Engineer: A phenylalanine in a loop, just ahead of a strand, marks the site on this target, 4a-hydroxytetrahydrobiopterin dehydratase from Leptospira. The binder is a 93-residue minibinder.

The target sequence is MGSAPRLLSVEELRKELPQFWVIVNNMNEPKIQRIYNLKKYADCVSLVSDLGKLADEMDHHPEILLTYGSVKVEIFTHSLNGISNFDLEYAKSADRLFELNF

The starting design is GVEIVEIELEKGRLDLEVQVDEDGRLRIRAFFEFEEEEEEAEDNEEIIERLEEQFEEFKEQVSGQLTEEQLEELEEILEIILEIVEEYLEENQ

This is the structural model for those sequences.
């Protein structure tokens, strides 16, 4: 990954975005989101903790919503007002983290 | 093959791209666009009900083209999409 984020085209996202991540465009502010469903609240809390550590490691931070039974992750690159390779990398890493630990 | 399905809502659009790749794996990409300012707003419950109906119609439309395993994956993905839309509507009302 380079030293600065790069906007991704719809074609690149179509090709590389992991399964279960959805592109949501609200008022020309495109973001990617996924919801992780976990039966126990404590497992949701644990996932949030791991996602936070990942965000610090990448220096790229999502919004994370913790509710009973689910964790919603939403990310985009504010400085570019769009979805970048940093967002894509975060999504892929979050999925790996989820698959390995939950 | 690739099948693209557009699901129109009064306040936005959900584009689904459904593909079965060479390995027989189902690939679904979803793009949700919400443009509340340009259209008369619907009740969030009505939007969700319409989306659920359209998901059922879409599943019926493609069911003969998919294996049982692929249909289960499709149902899982559509449920996630529905949750995302529902939460989005709650946050932006």
């Amino acid at each position: 990954m380079g030293s600065a984020p790069r906007l991704l085209s719809v074609e690149e996202l179509r090709k590389e975005l992991p399964q279960f991540w959805v592109i949501v465009n609200n008022m020309n502010e495109p973001k990617i989101q996924r919801i992780y469903n976990l039966k126990k609240y404590a497992d949701c809390v644990s996932l949030v903790s791991d996602l936070g550590k990942l965000a610090d490691e990448m220096d790229h931070h999502p919004e994370i919503l913790l509710t009973y039974g689910s964790v919603k992750v939403e990310i985009f690159t504010h400085s570019l007002n769009g979805i970048s390779n940093f967002d894509l990398e975060y999504a892929k890493s979050a999925d790996r983290l989820f698959e390995l630990n939950f | 093959g690739v099948e693209i399905v557009e699901i129109e809502l009064e306040k936005g659009r959900l584009d689904l791209e459904v593909q079965v790749d060479e390995d027989g794996r189902l690939r679904i990409r979803a793009f949700f666009e919400f443009e509340e300012e340009e259209e008369e707003a619907e009740d969030n419950e009505e939007i969700i009900e319409r989306l659920e109906e359209q998901f059922e119609e879409f599943k019926e439309q493609v069911s003969g083209q998919l294996t049982e395993e692929q249909l289960e994956e499709l149902e899982e993905i559509l449920e996630i999409i529905l949750e995302i839309v529902e939460e989005y509507l709650e946050e932006n009302q």

How do they meet?

Analyst: The binder's third strand pairs with the target's backbone at Ile23 and Asn25, while its second helix lies over the target's Phe20, Val22, Val24 and Ile35. All structures and effects of sequence changes here are computed predictions, not measurements. Each trial is compared with the parent, the best design up to that point.

Engineer: What does Ala30Tyr do in the binder's third strand?

Analyst: It is predicted to impair binding, so the parent stays. Ala30 rests against the target's Val22 and shares backbone hydrogen bonds with Ile23. The variant has no reliable pose, but a ring may be too bulky where the strands meet.

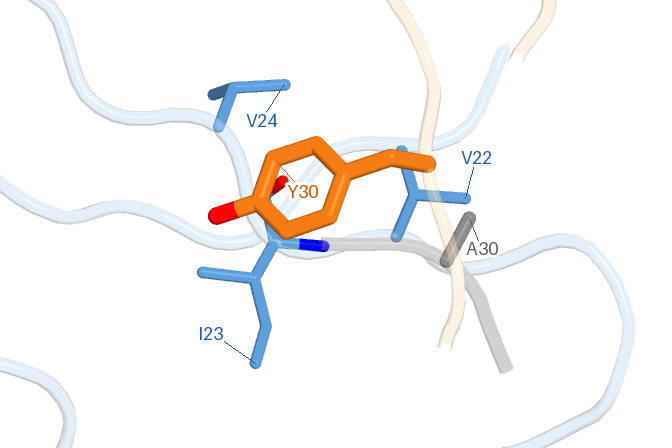
Ala30Tyr near the target's Val22, Ile23 and Val24, with the old side chain gray, the new one orange and target residues blue. Throughout, dashed lines are the polar contacts of just the one model drawn; only those that persist from model to model count as bonds in the text.

Engineer: And Arg29Phe, next door?

Analyst: Predicted binding improves, making this the parent. Arg29 lay against the target's Arg14 and hydrogen-bonded to the backbone of Arg14 and Leu17. Phe29 instead nestles among the target's Val10, Leu13, Arg14 and Ile23. Covering this largely nonpolar patch probably outweighs those bonds and a lost salt bridge from binder Glu91 to target Lys72.

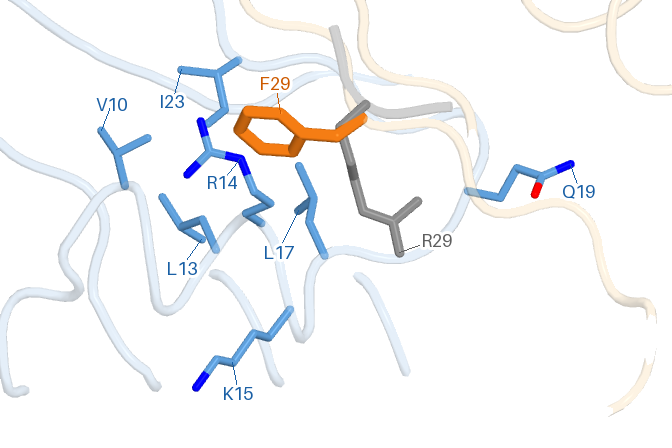
Arg29Phe with the target's Val10, Leu13, Arg14 and Leu17.

Engineer: What about Glu36Asp+Glu83Tyr+Ile84Gly, in a loop and the second helix?

Analyst: The set is predicted to impair binding and is dropped. In the parent, Glu36 grazes the target's Met27, Glu83 meets its Ile35, and Ile84 covers its Val22, Gln33 and Ile35. Glycine would remove that cover and could loosen the helix, but no dependable pose emerges and no replacement can be singled out.

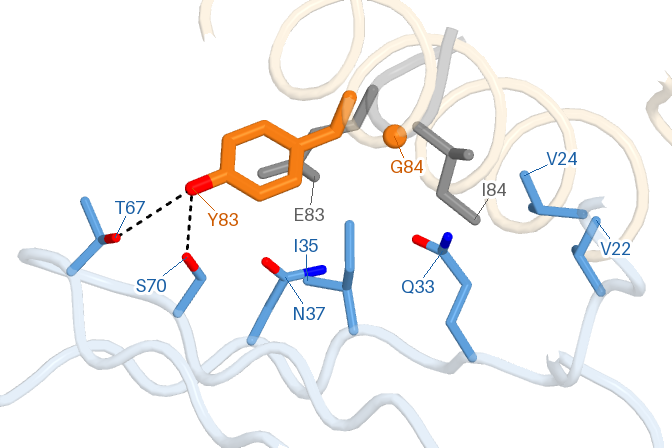
Glu83Tyr+Ile84Gly near the target's Val22, Gln33 and Ile35.

Engineer: How does Arg27Phe+Ala30Tyr+Glu73Asn fare?

Analyst: It is predicted to impair binding severely, leaving the parent unchanged. Arg27 hydrogen-bonds to the backbone of the target's Lys15, and Glu73 to its Gln19. Tyr30 was unfavorable alone and may contribute again, but the variant's pose is too uncertain to show what the others do.

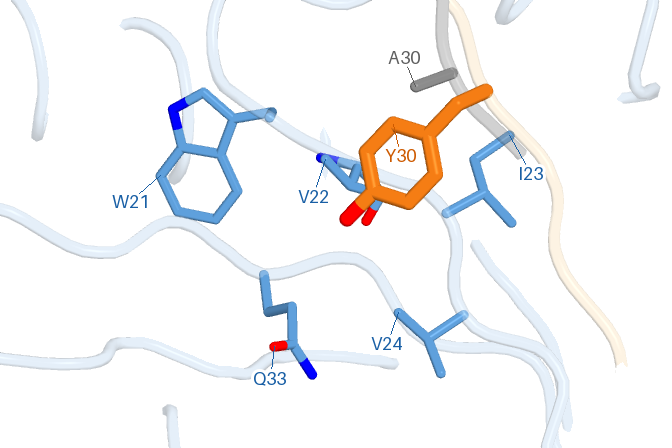
Ala30Tyr, with the variant laid onto the earlier design's pose, near the target's Val22 and Ile23.

Engineer: What happens with Glu76Gln+Ile80Gln+Tyr88Phe, all in the second helix?

Analyst: Together they are predicted to improve binding, and all are carried forward. Positions 76 and 80 still touch the target's Phe20, and Gln80 adds packing on its Ile35 and a hydrogen bond to that residue's backbone. Phe88 stays on the target's Asn26 but loses tyrosine's contact with Val24 and hydrogen bond to Glu74. Glutamine's ability to both pack and bond may help, though the credit belongs to the group.

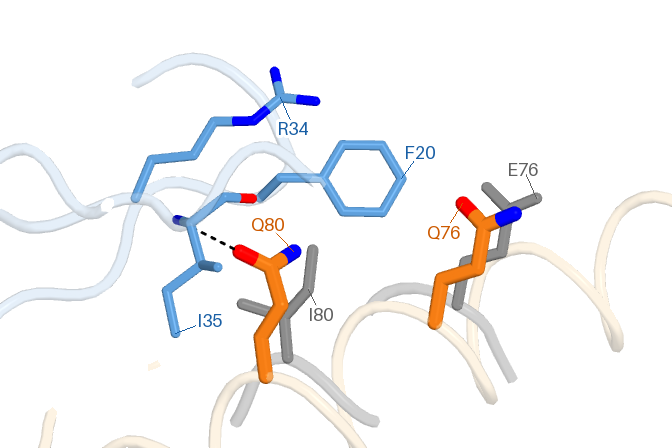
Ile80Gln and Glu76Gln with the target's Phe20, Arg34 and Ile35.

Engineer: And Ile28Met, in the third strand?

Analyst: The prediction is for improved binding, so Met28 joins the parent. Both side chains only brush the target's Gln19, although binder Phe88 now reaches target Val24. The local contacts do not explain the gain.

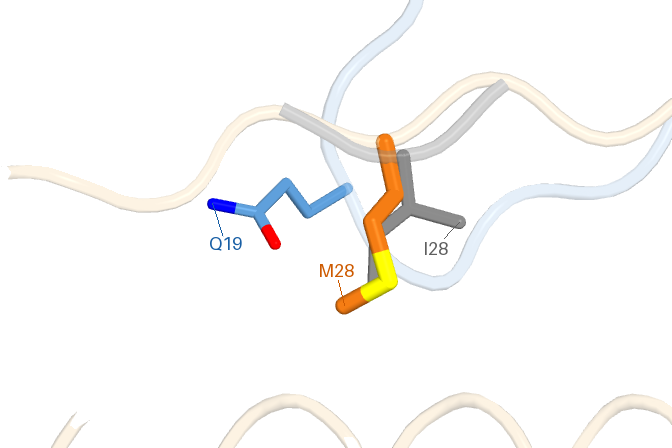
Ile28Met beside the target's Gln19.

Engineer: What does Phe29Ala do?

Analyst: Predicted binding falls sharply, and Phe29 stays. Alanine keeps contact with the target's Arg14 but cannot reach Val10, Leu13 or Ile23. New contacts farther along the binder's strand do not compensate, suggesting that this patch needs a large nonpolar side chain.

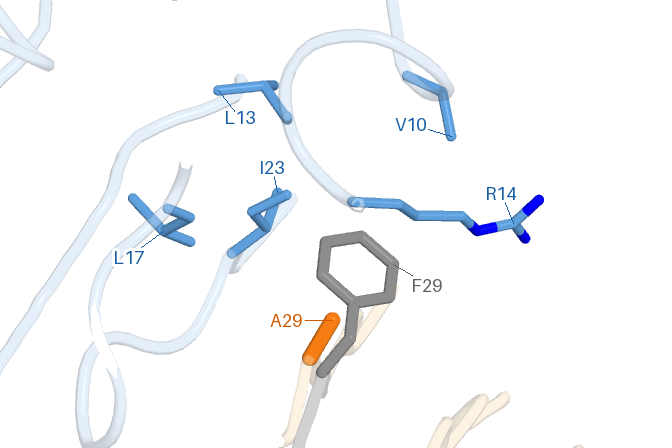
Phe29Ala with the target's Val10, Leu13, Arg14 and Ile23.

Engineer: What about Leu26Asn, earlier in that strand?

Analyst: It is predicted to impair binding and is not kept. Leu26 makes a backbone hydrogen bond to the target's Gln19, which Asn26 hardly touches. Binder Gln80 also leaves target Phe20, and binder Ile84 trades target Val22 and Ile35 for Val24. Leucine may help hold the helix in position.

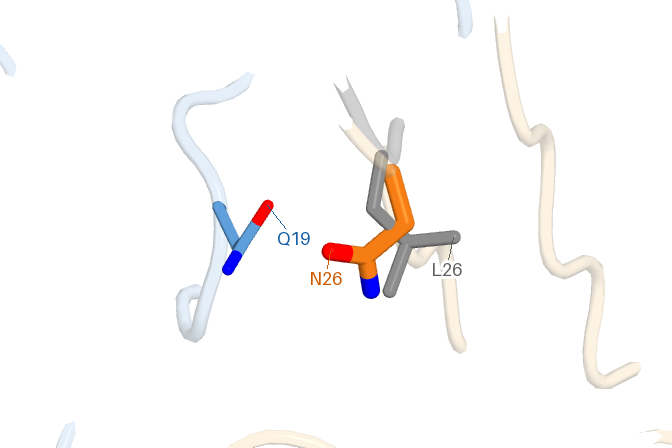
Leu26Asn beside the target's Gln19.

Engineer: And Ala30Trp?

Analyst: A large loss of binding is predicted, so Ala30 remains. No trustworthy pose replaces alanine's fit against the target's Val22 and Ile23. Together with the tyrosine result, this suggests there is too little room for an aromatic ring.

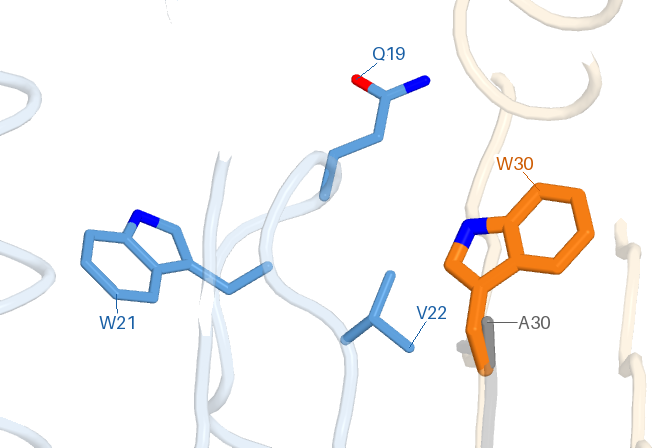
Ala30Trp near the target's Gln19, Trp21 and Val22.

Engineer: How does Phe29Asp compare?

Analyst: It is predicted to impair binding greatly and is discarded. The pose is unresolved, but a short, charged side chain seems a poor substitute for a ring on the target's Val10, Leu13 and Ile23, even with its positive Arg14 nearby.

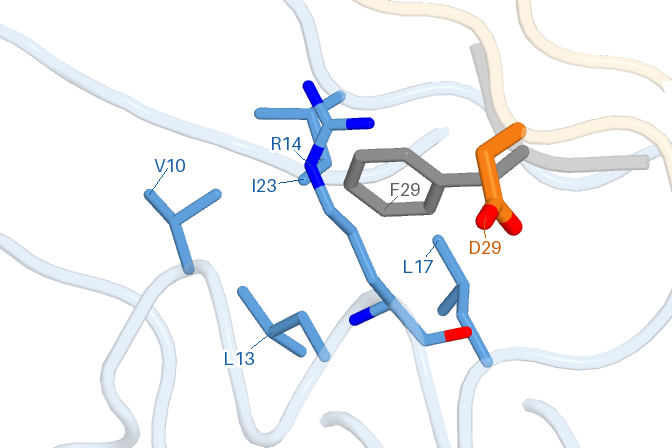
Phe29Asp with the target's Val10, Leu13, Arg14 and Ile23.

Engineer: What does Gln80Arg do in the second helix?

Analyst: Binding is predicted to weaken, so the parent keeps Gln80. Arginine still lies on the target's Ile35 but loses the bond to its backbone and the contact with Phe20. Binder Glu83 and Ile84 also leave target Ile35. Despite added contacts along the strand, the longer, charged side chain may unsettle the helix.

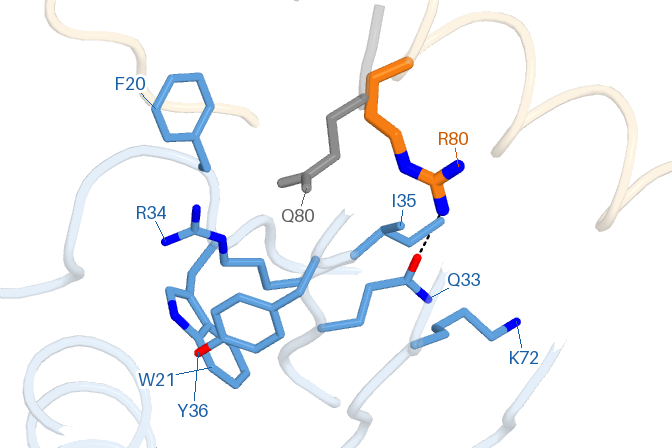
Gln80Arg near the target's Phe20, Gln33 and Ile35.

Engineer: And Leu26Pro?

Analyst: The models predict impaired binding, and Leu26 stays. The backbone bond to the target's Gln19 survives, but binder Gln80 loses its hydrogen bond to target Ile35, and binder Ile84 its packing there. As with asparagine, the cost may come indirectly, through the seating of the helix.

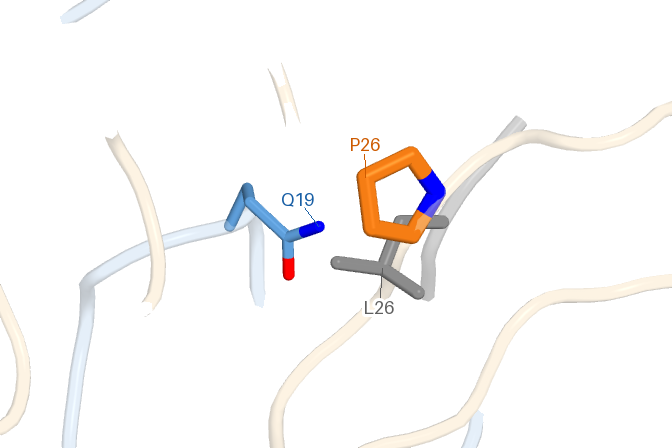
Leu26Pro beside the target's Gln19.

Engineer: What about Phe32Ile, in the third strand?

Analyst: It is predicted to improve binding greatly and becomes the parent. Ile32 keeps the backbone bonds to the target's Ile23 and Asn25 and adds packing on Val22. Binder Met28 now engages target Gln19 and Phe20, and binder Phe34 reaches target Val24, though Gln80 gives up target Phe20 and its bond to Ile35. Isoleucine's branched shape suits strands and may let these sit together more snugly.

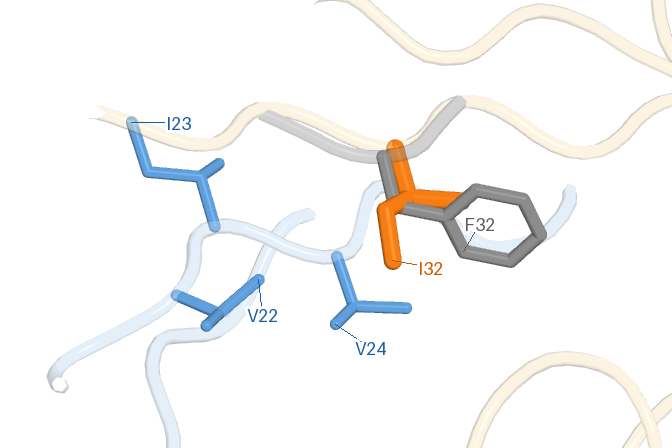
Phe32Ile with the target's Val22, Ile23 and Val24.

Engineer: And Glu60Gln, in the first helix?

Analyst: Predicted binding is essentially unchanged, and the parent stands. Neither side chain makes lasting contact with the target. Binder Leu26 loses its bond to target Gln19 without evident cost, so that bond alone seems dispensable.

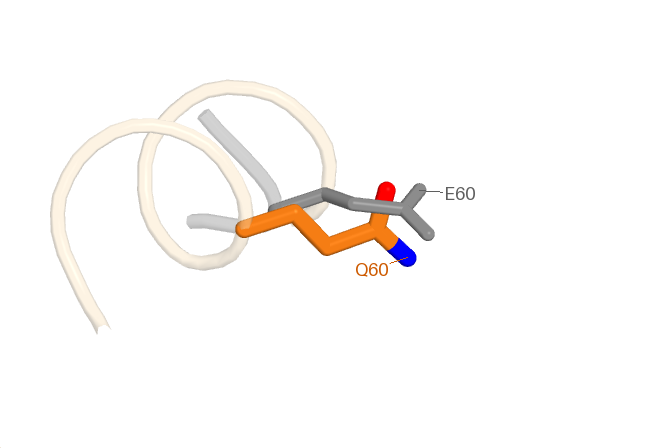
Glu60Gln, with no target residue close enough to be drawn.

Engineer: What does Ile84Leu do in the second helix?

Analyst: It is predicted to impair binding, so Ile84 is retained. Isoleucine touches the target's Val22, Val24 and Gln33, whereas leucine misses Val22. The two are equal in size and similarly nonpolar, so the position of the branch probably matters.

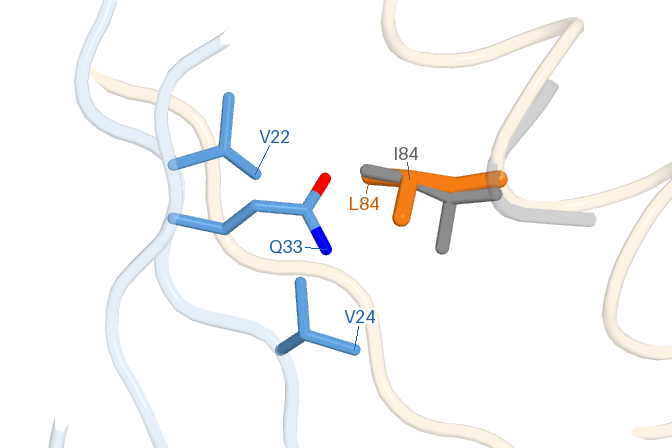
Ile84Leu with the target's Val22, Val24 and Gln33.

Engineer: How about Arg27Asn+Ile32Ser+Glu73Lys?

Analyst: Predicted binding drops steeply, and none is kept. In the parent, Arg27 skims the target's Gln19, Ile32 meets its Val22 and Glu73 lies against its Phe20. Serine would take away nonpolar bulk at the strand pairing, but with simultaneous changes and no credible pose, the cause remains open.

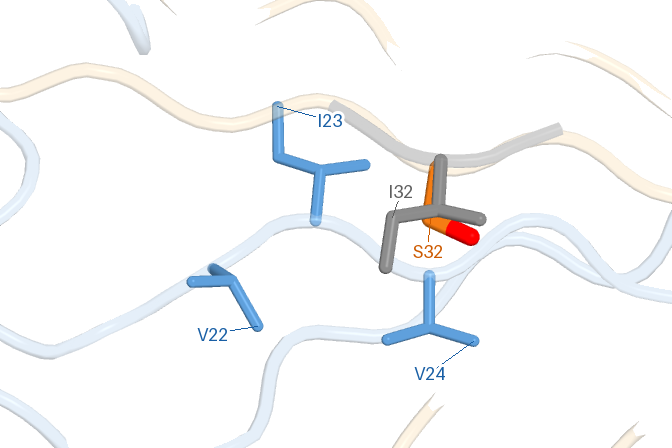
Ile32Ser near the target's Val22, Ile23 and Val24.

Engineer: And Glu33Ser, in the third strand?

Analyst: It makes no real difference to predicted binding and is not adopted. Either side chain only grazes the target's Asn25, so the charge here appears to matter little.

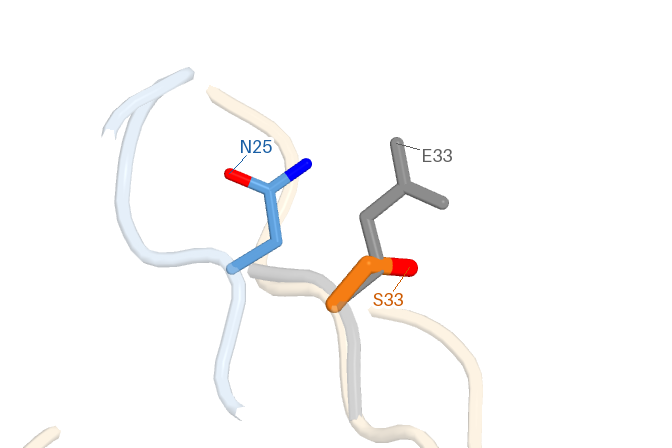
Glu33Ser beside the target's Asn25.

Engineer: What happens with Met28Pro?

Analyst: Weaker binding is predicted, and Met28 stays. Proline touches the target's Gln19 but loses the backbone bond to it and the packing on Phe20. Binder Ile77 also leaves target Val22, and new hydrogen bonds elsewhere do not make up the difference. Proline lacks both a backbone NH and methionine's reach, which may account for the loss.

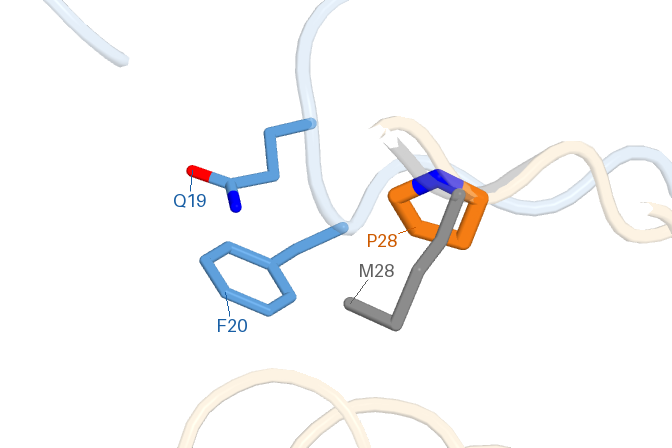
Met28Pro with the target's Gln19 and Phe20.

Engineer: And Glu83Leu, in the second helix?

Analyst: Binding is predicted to stay about level, so Glu83 remains. Both side chains sit at the fringe of the target's Ile35, apparently too far out for a nonpolar replacement to add much.

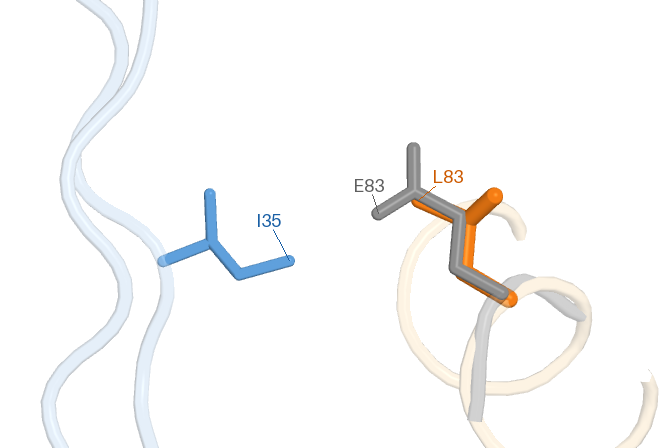
Glu83Leu beside the target's Ile35.

Engineer: Which design is best overall?

Analyst: The one carrying Ile28Met+Arg29Phe+Phe32Ile+Glu76Gln+Ile80Gln+Tyr88Phe. It is predicted to bind far better than the start, with a confidently modelled interface.

Its sequence is GVEIVEIELEKGRLDLEVQVDEDGRLRMFAFIEFEEEEEEAEDNEEIIERLEEQFEEFKEQVSGQLTEEQLEELEQILEQILEIVEEFLEENQ

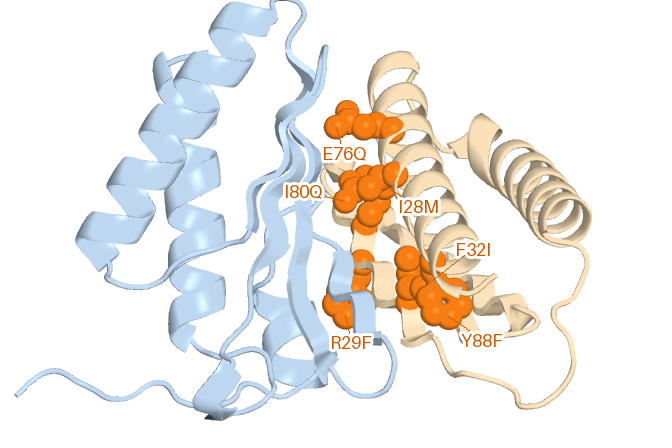
The whole final complex, with the target pale blue, the binder pale orange and side chains that differ from the start as orange spheres.

Engineer: So what does this target want from a binder?

Analyst: The predictions favor a strand whose positions 30, 32 and 34 pair with the target's backbone from Ile23 to Met27. Along it, they favor a large nonpolar ring at 29 for the target's Val10, Leu13 and Ile23, a small alanine at 30, and a branched isoleucine at 32 against target Val22. Leucine at 26 and methionine at 28 suit the end near the target's Gln19 and Phe20.

On the helix, they favor isoleucine at 84 over the target's Val22 and Val24. Glutamine at 80, which ends up on target Ile35 and bonded to the Gln33 backbone, is preferred to arginine, while Gln76 and Phe88 are supported only as part of a group. Salt bridges from binder Glu17 to target Arg14 and binder Glu87 to target Lys72 flank the site, though neither is tested. Binder positions 33, 60 and 83 tolerate the replacements tried.

The predictions argue against small or charged side chains at 29, aromatic rings at 30, proline at 26 or 28, asparagine at 26 and leucine at 84.